The target is a beta-lactamase-inhibitor-like PepSY-like domain-containing protein.

Target sequence: MKTLIIATMAILLTTATFAQASADYATVKKDMKETNKEEASIKKEKREERKALRKLEGKQASYQAKQQFAADFDNVTNVEWKRTNYFDEATFTKDDHTMTAFYDYNNQLVGTTEVKAFTDLPASAQSTINKKYKDYSVQKVIMFDDNEDNETDMLLYGHQFDDADNYFVELQKDNKAIILQVDMLGDVSFFTNMP

Starting minibinder sequence: SSLFDIIDRRFKRYFRRRFKNPDRAEKTGKKFYEEFLKWLKKNGPDLDLNQFNLYDAMEDFLDENRDLVDYYVDLDEELSASQ

Predicted complex (target, then binder):
């Protein structure tokens, strides 16, 4: 009698626990659907507000990108904003270095460029460029520093490149200008022509 | 155009992050991109096309087709589990 009652209660508890777990599962699943709808509605509302602000801002950089910049960088001067077809860009001075920060459609940092000297390139890249492009003059060197937390595609000079740290070297010969890409190992490759 | 190349790659990446099979992801991404272009023609003639507006449009399109996205994601998982 005691053993049968215990086994019966164990079966009943297991059955009731399974039924309660099944009912709890259905309730959680329904709640997840309702939460997903609410999130979709909030996401859409936020997007429409951003579109409305962008229309009022026109070609000016977004208010939220400016706020994010202030959070991302300190001790900066001479901040100038530009909106391109691809990014909101802040050009500024930090520690006597000229830098540009690039902000995507979600107002998140994609990466930075810093103006560099030719002598800042890896020594092998300096040798390669001096040898292969000796008729060209160096107009500008920049270093791109990637924000690894942002998967937004990066473009410089209208062209994508791998989201990794790179140098870019602007060379000019007569009326012809080209851009070279230099990786951190010093490998030099042709990137694009300038218009 | 670099703008449409970016969106094409973003559709492929969107499904690669959600699929087990990379080849199915790329094919599905291409299909969704092509349907997005048709949708954009219909719904976007007044847009000043740039990355900001195109990414917003892409999000709207995917939200409108969320059930279809989920269907292909679930199908990829089922086909991958049958190996």
């Amino acid at each position: 009698m005691k053993t049968l009652i215990i086994a019966t209660m164990a079966i009943l508890l297991t059955t009731a626990t399974f039924a309660q777990a099944s009912a709890d599962y259905a309730t959680v699943k329904k709640d997840m659907k309702e939460t997903n709808k609410e999130e979709a509605s909030i996401k859409k509302e936020k997007r429409e507000e951003r579109k409305a602000l962008r229309k009022l801002e026109g070609k000016q950089a977004s208010y939220q990108a400016k706020q994010q910049f202030a959070a991302d960088f300190d001790n900066v001067t001479n901040v100038e904003w530009k909106r391109t077809n691809y990014f909101d860009e802040a050009t500024f001075t930090k520690d006597d270095h000229t830098m540009t920060a690039f902000y995507d459609y979600n107002n998140q940092l994609v990466g930075t460029t810093e103006v560099k000297a030719f002598t800042d390139l890896p020594a092998s890249a300096q040798s390669t460029i001096n040898k292969k492009y000796k008729d060209y003059s160096v107009q500008k060197v920049i270093m791109f520093d990637d924000n690894e937390d942002n998967e937004t595609d990066m473009l410089l000079y209208g062209h994508q490149f791998d989201d990794a740290d790179n140098y870019f070297v602007e060379l000019q010969k007569d009326n012809k200008a080209i851009i070279l890409q230099v990786d951190m190992l010093g490998d030099v490759s042709f990137f694009t022509n300038m218009p | 155009s670099s703008l449409f190349d970016i969106i094409d790659r973003r559709f492929k990446r969107y499904f690669r992050r959600r699929f087990k099979n990379p080849d199915r992801a790329e094919k599905t991404g291409k299909k969704f991109y092509e349907e997005f272009l048709k949708w954009l023609k219909k719904n976007g003639p007044d847009l000043d096309l740039n990355q900001f507006n195109l990414y917003d449009a892409m999000e709207d399109f995917l939200d409108e087709n969320r059930d279809l996205v989920d269907y292909y994601v679930d199908l990829d998982e089922e086909l991958s589990a049958s190996q």

All complexes here are computed models, and the binding outcomes are predicted from them rather than measured.

The first trial makes I6H in helix 1 of the starting binder. Predicted affinity: a decline from the starting design, which remains the incumbent. I6 rests against target Y86 and L155, whereas the histidine variant cannot be placed with confidence. A polar imidazole probably suits these aromatic and aliphatic neighbors less well than a hydrocarbon does.

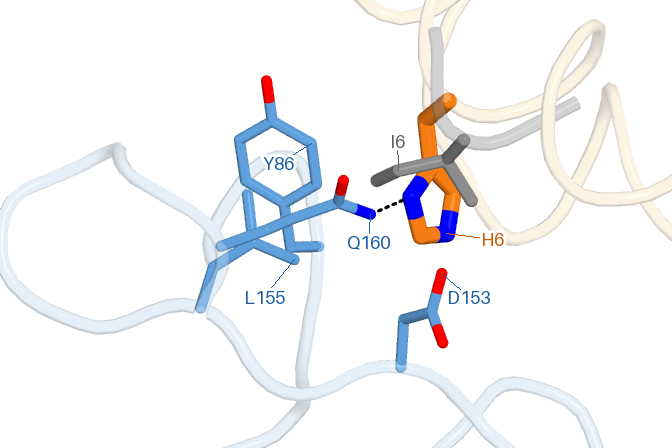
I6H beside target Y86, D153, L155 and Q160, with the old side chain gray, the new one orange and target residues blue. The close-ups each come from a single predicted structure, whose polar contacts are dashed; only those that persist from model to model count as bonds in the text.

The R10P variant's predicted affinity probably sinks far below the incumbent's. Binder R10 lies against target Y105 and hydrogen-bonds to it; with proline, no reliable binding arrangement emerges. Proline cannot donate that bond and also lacks the backbone NH that a helix uses, so it may disturb helix 1 itself.

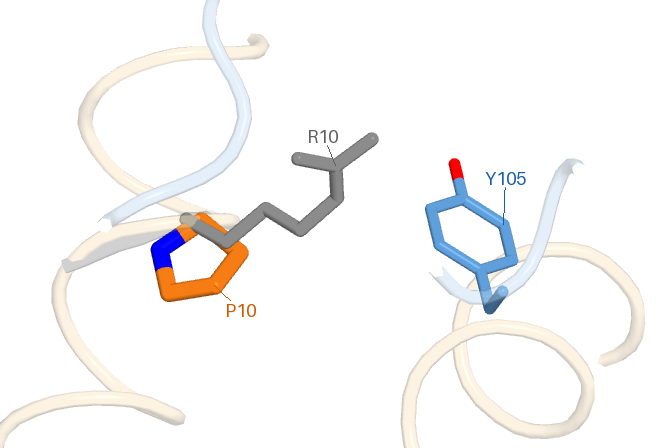
R10P near target Y105, with the variant laid onto the earlier design's pose.

S2V+Y55F in the binder: likely a better binder than the incumbent, by prediction. In helix 1, V2 gives up serine's hydrogen bond to the target G158 backbone, keeps Y86 and reaches L155. In helix 3, F55 meets target Y105 as tyrosine did. Binder R13 also gains a hydrogen bond to the target E151 backbone. More nonpolar packing may explain the gain, though neither mutation can be credited alone. Both are carried forward.

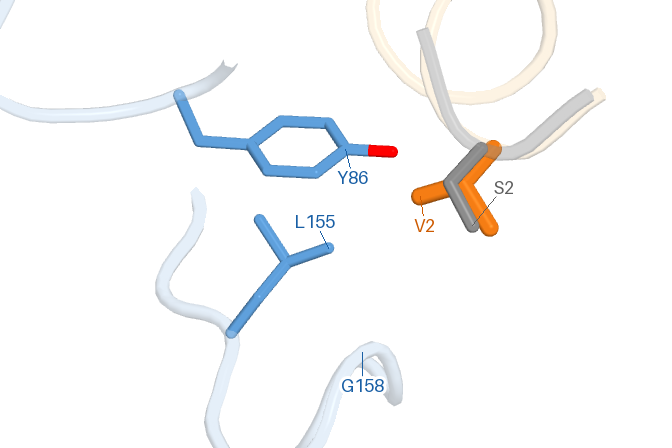
S2V with target Y86, L155 and G158.

Predicted affinity for I6F: an improvement over the incumbent. The phenyl ring keeps isoleucine's contacts with target Y86, D153 and L155 and extends to Q160. Elsewhere, binder R10 gains a hydrogen bond to target T152, while binder Q51 loses one to the Y86 backbone. A nonpolar side chain with more reach and no branch at its beta carbon may fit this site better. F6 is retained.

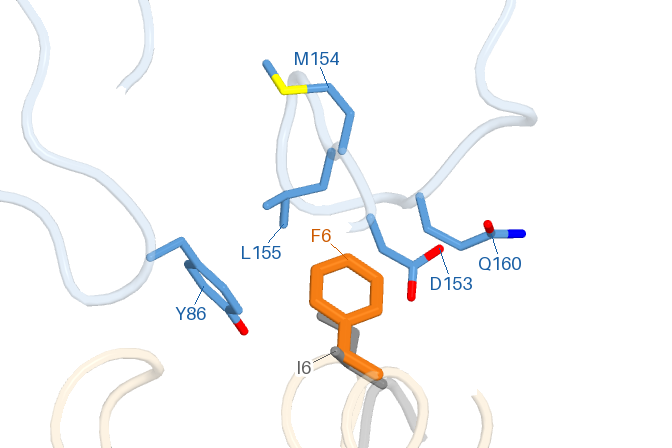
I6F among target Y86, D153, M154, L155 and Q160.

The D60E variant's computed affinity probably falls far below the incumbent's. On helix 3, D60 forms salt bridges with target R47 and K51, despite the like charge of E48 nearby. Glutamate keeps only K51. Binder E59 also loses its hold on target Y105, and binder R10 its bond to T152. Since the charge is unchanged, the extra methylene presumably misplaces the carboxylate and unsettles the wider interface.

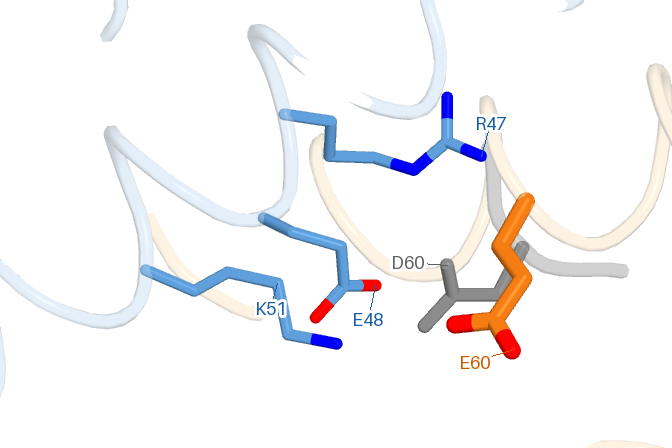
D60E beside target R47, E48 and K51.

R9T+F52N in the binder: predicted to be a much poorer binder than the incumbent. On helix 3, F52 nestles among target R54, R83, Y86, F87, D88 and Y105, of which the small, polar asparagine retains only R54 and Y105. On helix 1, T9 merely grazes target D153, losing arginine's salt bridge there and its contact with Q160. Some hydrogen bonds rearrange elsewhere. Vacating the aromatic site is a plausible cause, but the lost charge pair may share the blame.

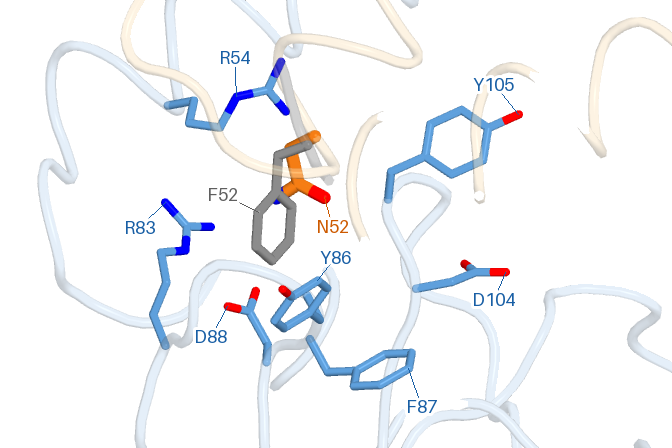
F52N among target R54, R83, Y86, F87, D88, D104 and Y105.

Modeled affinity for N50T+F52I: a steep decline from the incumbent. N50, in the binder loop before helix 3, had leaned on target N85, and the variant's placement is too uncertain to assign new contacts. Isoleucine is hydrophobic but lacks the broad, flat face of F52, which suggests that shape matters here. The loop mutation could also contribute.

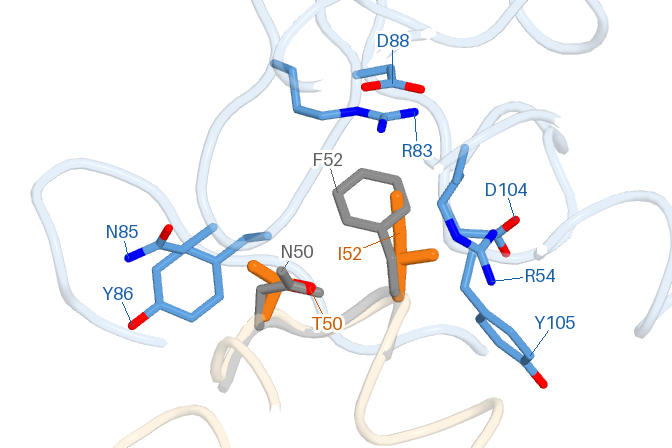
N50T+F52I with target R54, R83, N85, Y86, D88, D104 and Y105.

The F6K+F55M variant's expected affinity probably drops far below the incumbent's. The mutations remove the rings that meet the target's Y86 and L155 patch and its Y105, respectively, and the model settles on no dependable pose. Lysine would bring a charge into a partly nonpolar site, while methionine replaces a rigid ring with a flexible chain. Their effects cannot be separated.

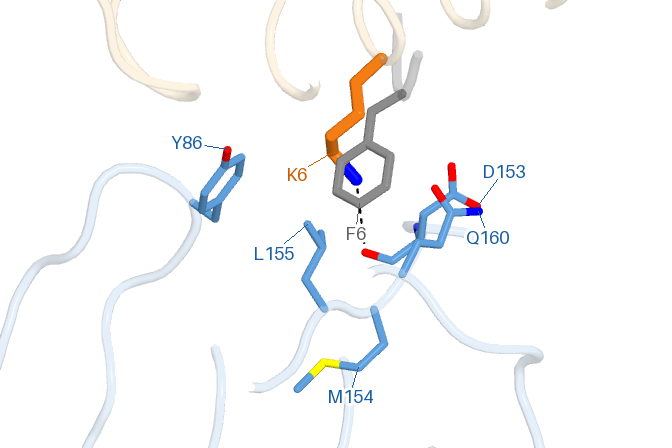
F6K near target Y86, D153, M154, L155 and Q160.

Q51L in the binder: likely a stronger binder than the incumbent in the model. At the start of helix 3, leucine preserves both the backbone-to-backbone hydrogen bond with target N85 and the packing against Y86. The new contacts arise on helix 1, where F6 reaches target F87, R9 pairs with D162, and R13 settles against E151. Leucine may be cheaper to bury beside Y86 than an amide, and may subtly reseat the binder. L51 joins the incumbent.

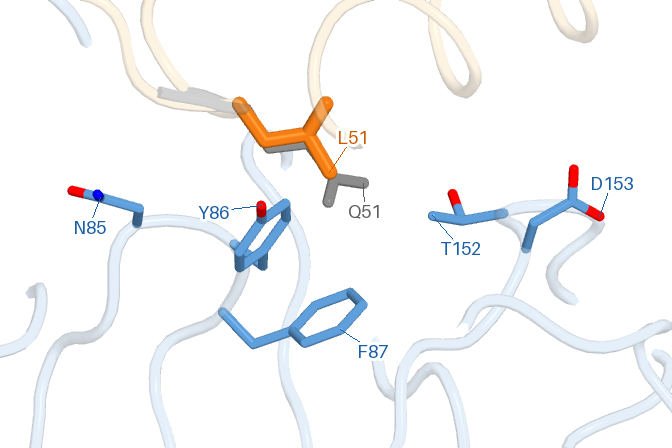
Q51L with target N85, Y86, F87, T152 and D153.

Predicted affinity for D63T: a decline from the incumbent. The salt bridge from this helix 3 position to target R47 becomes a hydrogen bond, and binder N53 loses its bond to target R54. These contacts alone do not establish the cause. Threonine's beta branch is unfavorable in helices and may matter more than the missing charge.

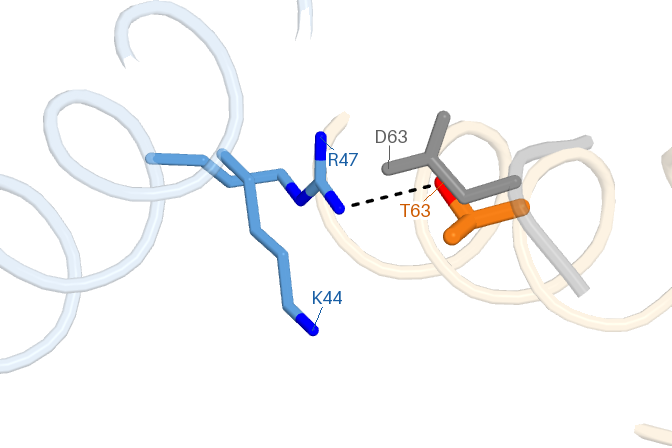
D63T beside target K44 and R47.

The E59N variant's modeled affinity probably sinks below the incumbent's. From helix 3, E59 forms salt bridges with target R47 and R50, and both touches and hydrogen-bonds to Y105. Asparagine, shorter and neutral, only rests against R47. The site appears to reward a negative charge with enough reach to link the arginines and the tyrosine.

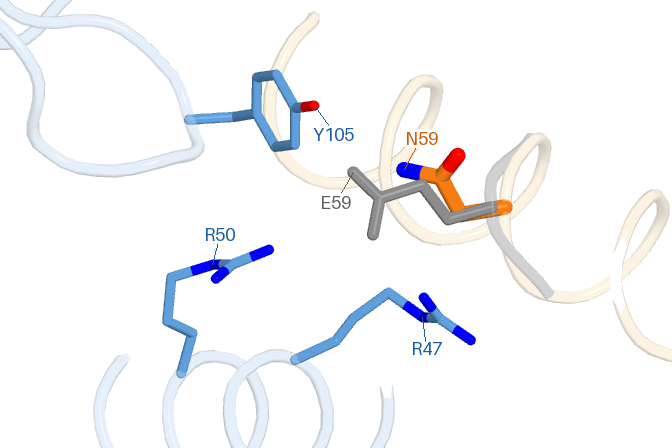
E59N with target R47, R50 and Y105.

D56F+D63M in the binder: expected to be a poorer binder than the incumbent. F56, on helix 3, lies against target R47, R50, K51 and Y105 but forfeits aspartate's salt bridges to R50 and R54. Binder M63 only brushes R47, and binder E59 loses its pairing with R50. Added packing seems a poor exchange for charge on this basic surface, although neither mutation is tested alone.

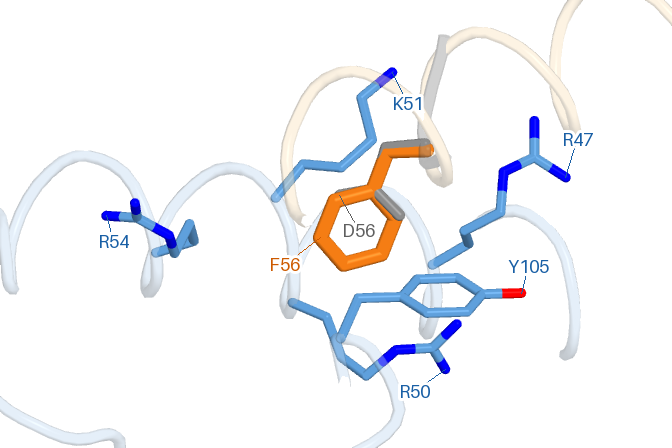
D56F among target R47, R50, K51, R54 and Y105.

Computed affinity for F6L: no clear departure from the incumbent. Leucine keeps target Y86, D153 and Q160 but lets go of F87 and L155. Binder R10 gains a hydrogen bond to target Y105 as binder R9 loses its bridge to D162. An aromatic ring thus seems dispensable at this position, though F6 stays.

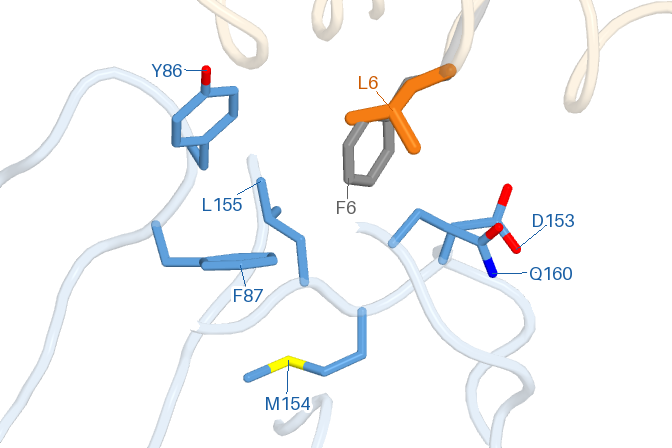
F6L among target Y86, F87, D153, M154, L155 and Q160.

The D63G variant's predicted affinity probably stays level with the incumbent's. Glycine makes no lasting contact with the target, so the salt bridge to R47 disappears, while binder D60 gains packing against that arginine. The bridge appears expendable, which argues against lost charge as the sole reason for threonine's decline. D63 is kept.

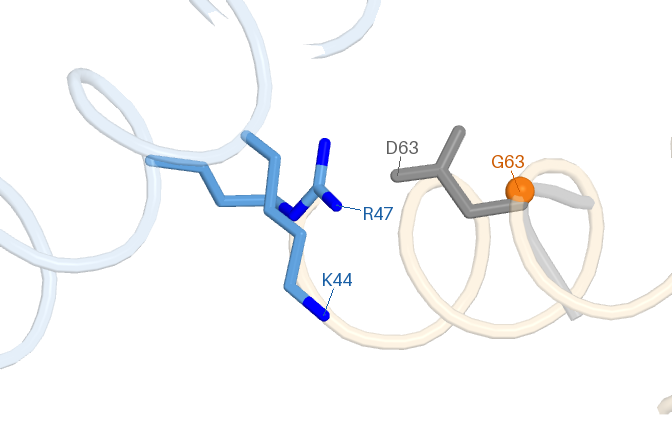
D63G beside target K44 and R47.

D56E in the binder: likely on par with the incumbent in predicted binding. Glutamate preserves the salt bridges to target R50 and R54 and the contact with K51, trading packing against R47 for Y105. Binder N53 loses its bond to R54. Unlike position 60, this position seems able to absorb a longer acid while keeping its charge partners. The incumbent is unchanged.

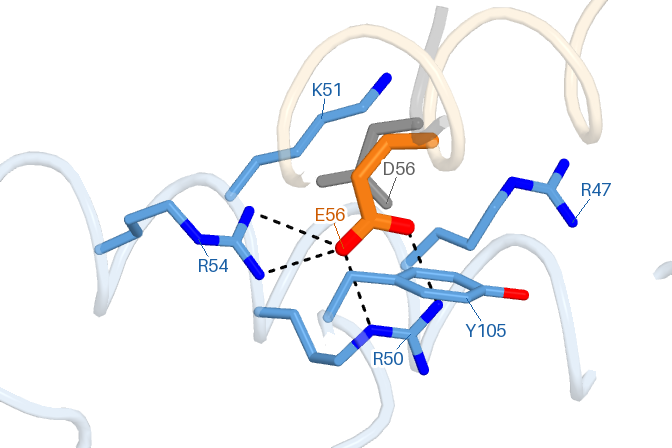
D56E among target R47, R50, K51, R54 and Y105.

Expected affinity for L49A: essentially no change from the incumbent. This binder loop residue only skims target N85, whether leucine or alanine. Its bulk apparently adds little to recognition, and L49 remains.

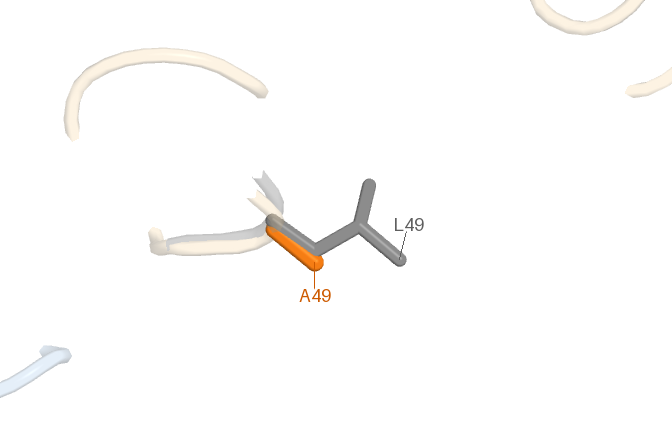
L49A, with no target residue close enough to be drawn.

The N53M+E59Y variant's computed affinity probably falls below the incumbent's. Both positions lie on helix 3. Methionine loses the hydrogen bond to target R54 and finds no stable replacement. Tyrosine still touches target R47 and Y105, but without glutamate's salt bridges or hydrogen bond. The result agrees with E59N in suggesting a need for the carboxylate, though N53M may add to the cost.

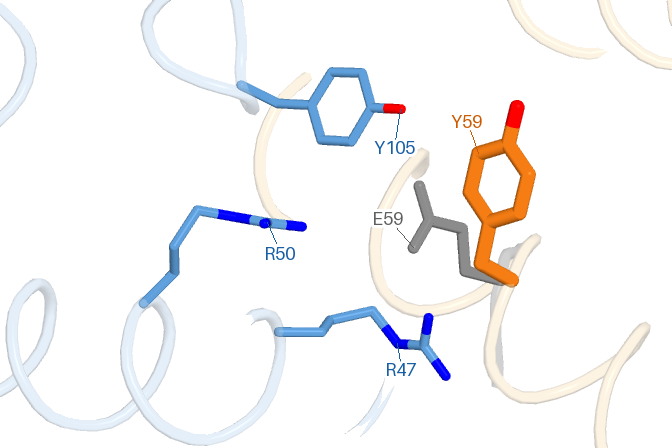
E59Y with target R47, R50 and Y105.

F6M in the binder: predicted to bind about as well as the incumbent. Methionine retains target D153 and Q160 but loses Y86, F87 and L155. Binder V2 takes up contact with L155, and binder R10 hydrogen-bonds to target Y105, perhaps compensating for the missing ring. F6 is kept.

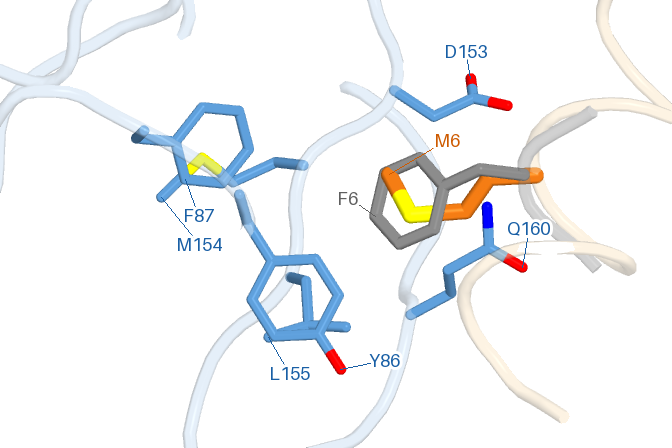
F6M among target Y86, F87, D153, M154, L155 and Q160.

The best design of the series carries S2V+I6F+Q51L+Y55F. It is predicted to bind far better than the start, and its interface is modeled with confidence.

Final sequence: SVLFDFIDRRFKRYFRRRFKNPDRAEKTGKKFYEEFLKWLKKNGPDLDLNLFNLFDAMEDFLDENRDLVDYYVDLDEELSASQ

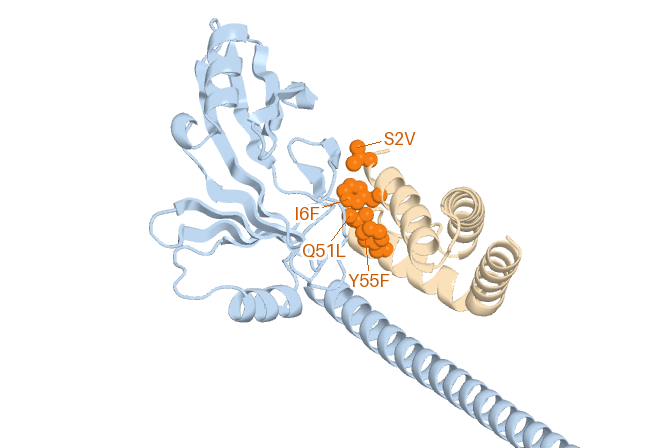
The whole final complex, with the target pale blue, the binder pale orange and side chains that differ from the start as orange spheres.

Against this target, the predictions favor nonpolar packing around Y86 and Y105, flanked by complementary charges. Binder position 52 is best left as phenylalanine, although its replacements are tested only alongside other mutations. Position 6 suits phenylalanine, leucine or methionine, and position 51 prefers leucine to glutamine. V2 and F55 are favored as a pair.

On binder helix 3, the predictions favor acids facing target R47, R50, K51 and R54: aspartate or glutamate at 56, glutamate at 59, and the shorter aspartate at 60. On helix 1, R9, R13 and R17 meet the target's acidic E151, D153 and D162, though their individual worth is untested. The binder side chains at 49 and 63 appear dispensable. The models count against proline at 10, threonine at 63, a longer acid at 60, polar or charged residues at 6, and variants that remove the ring at 52 or the charge at 56 or 59.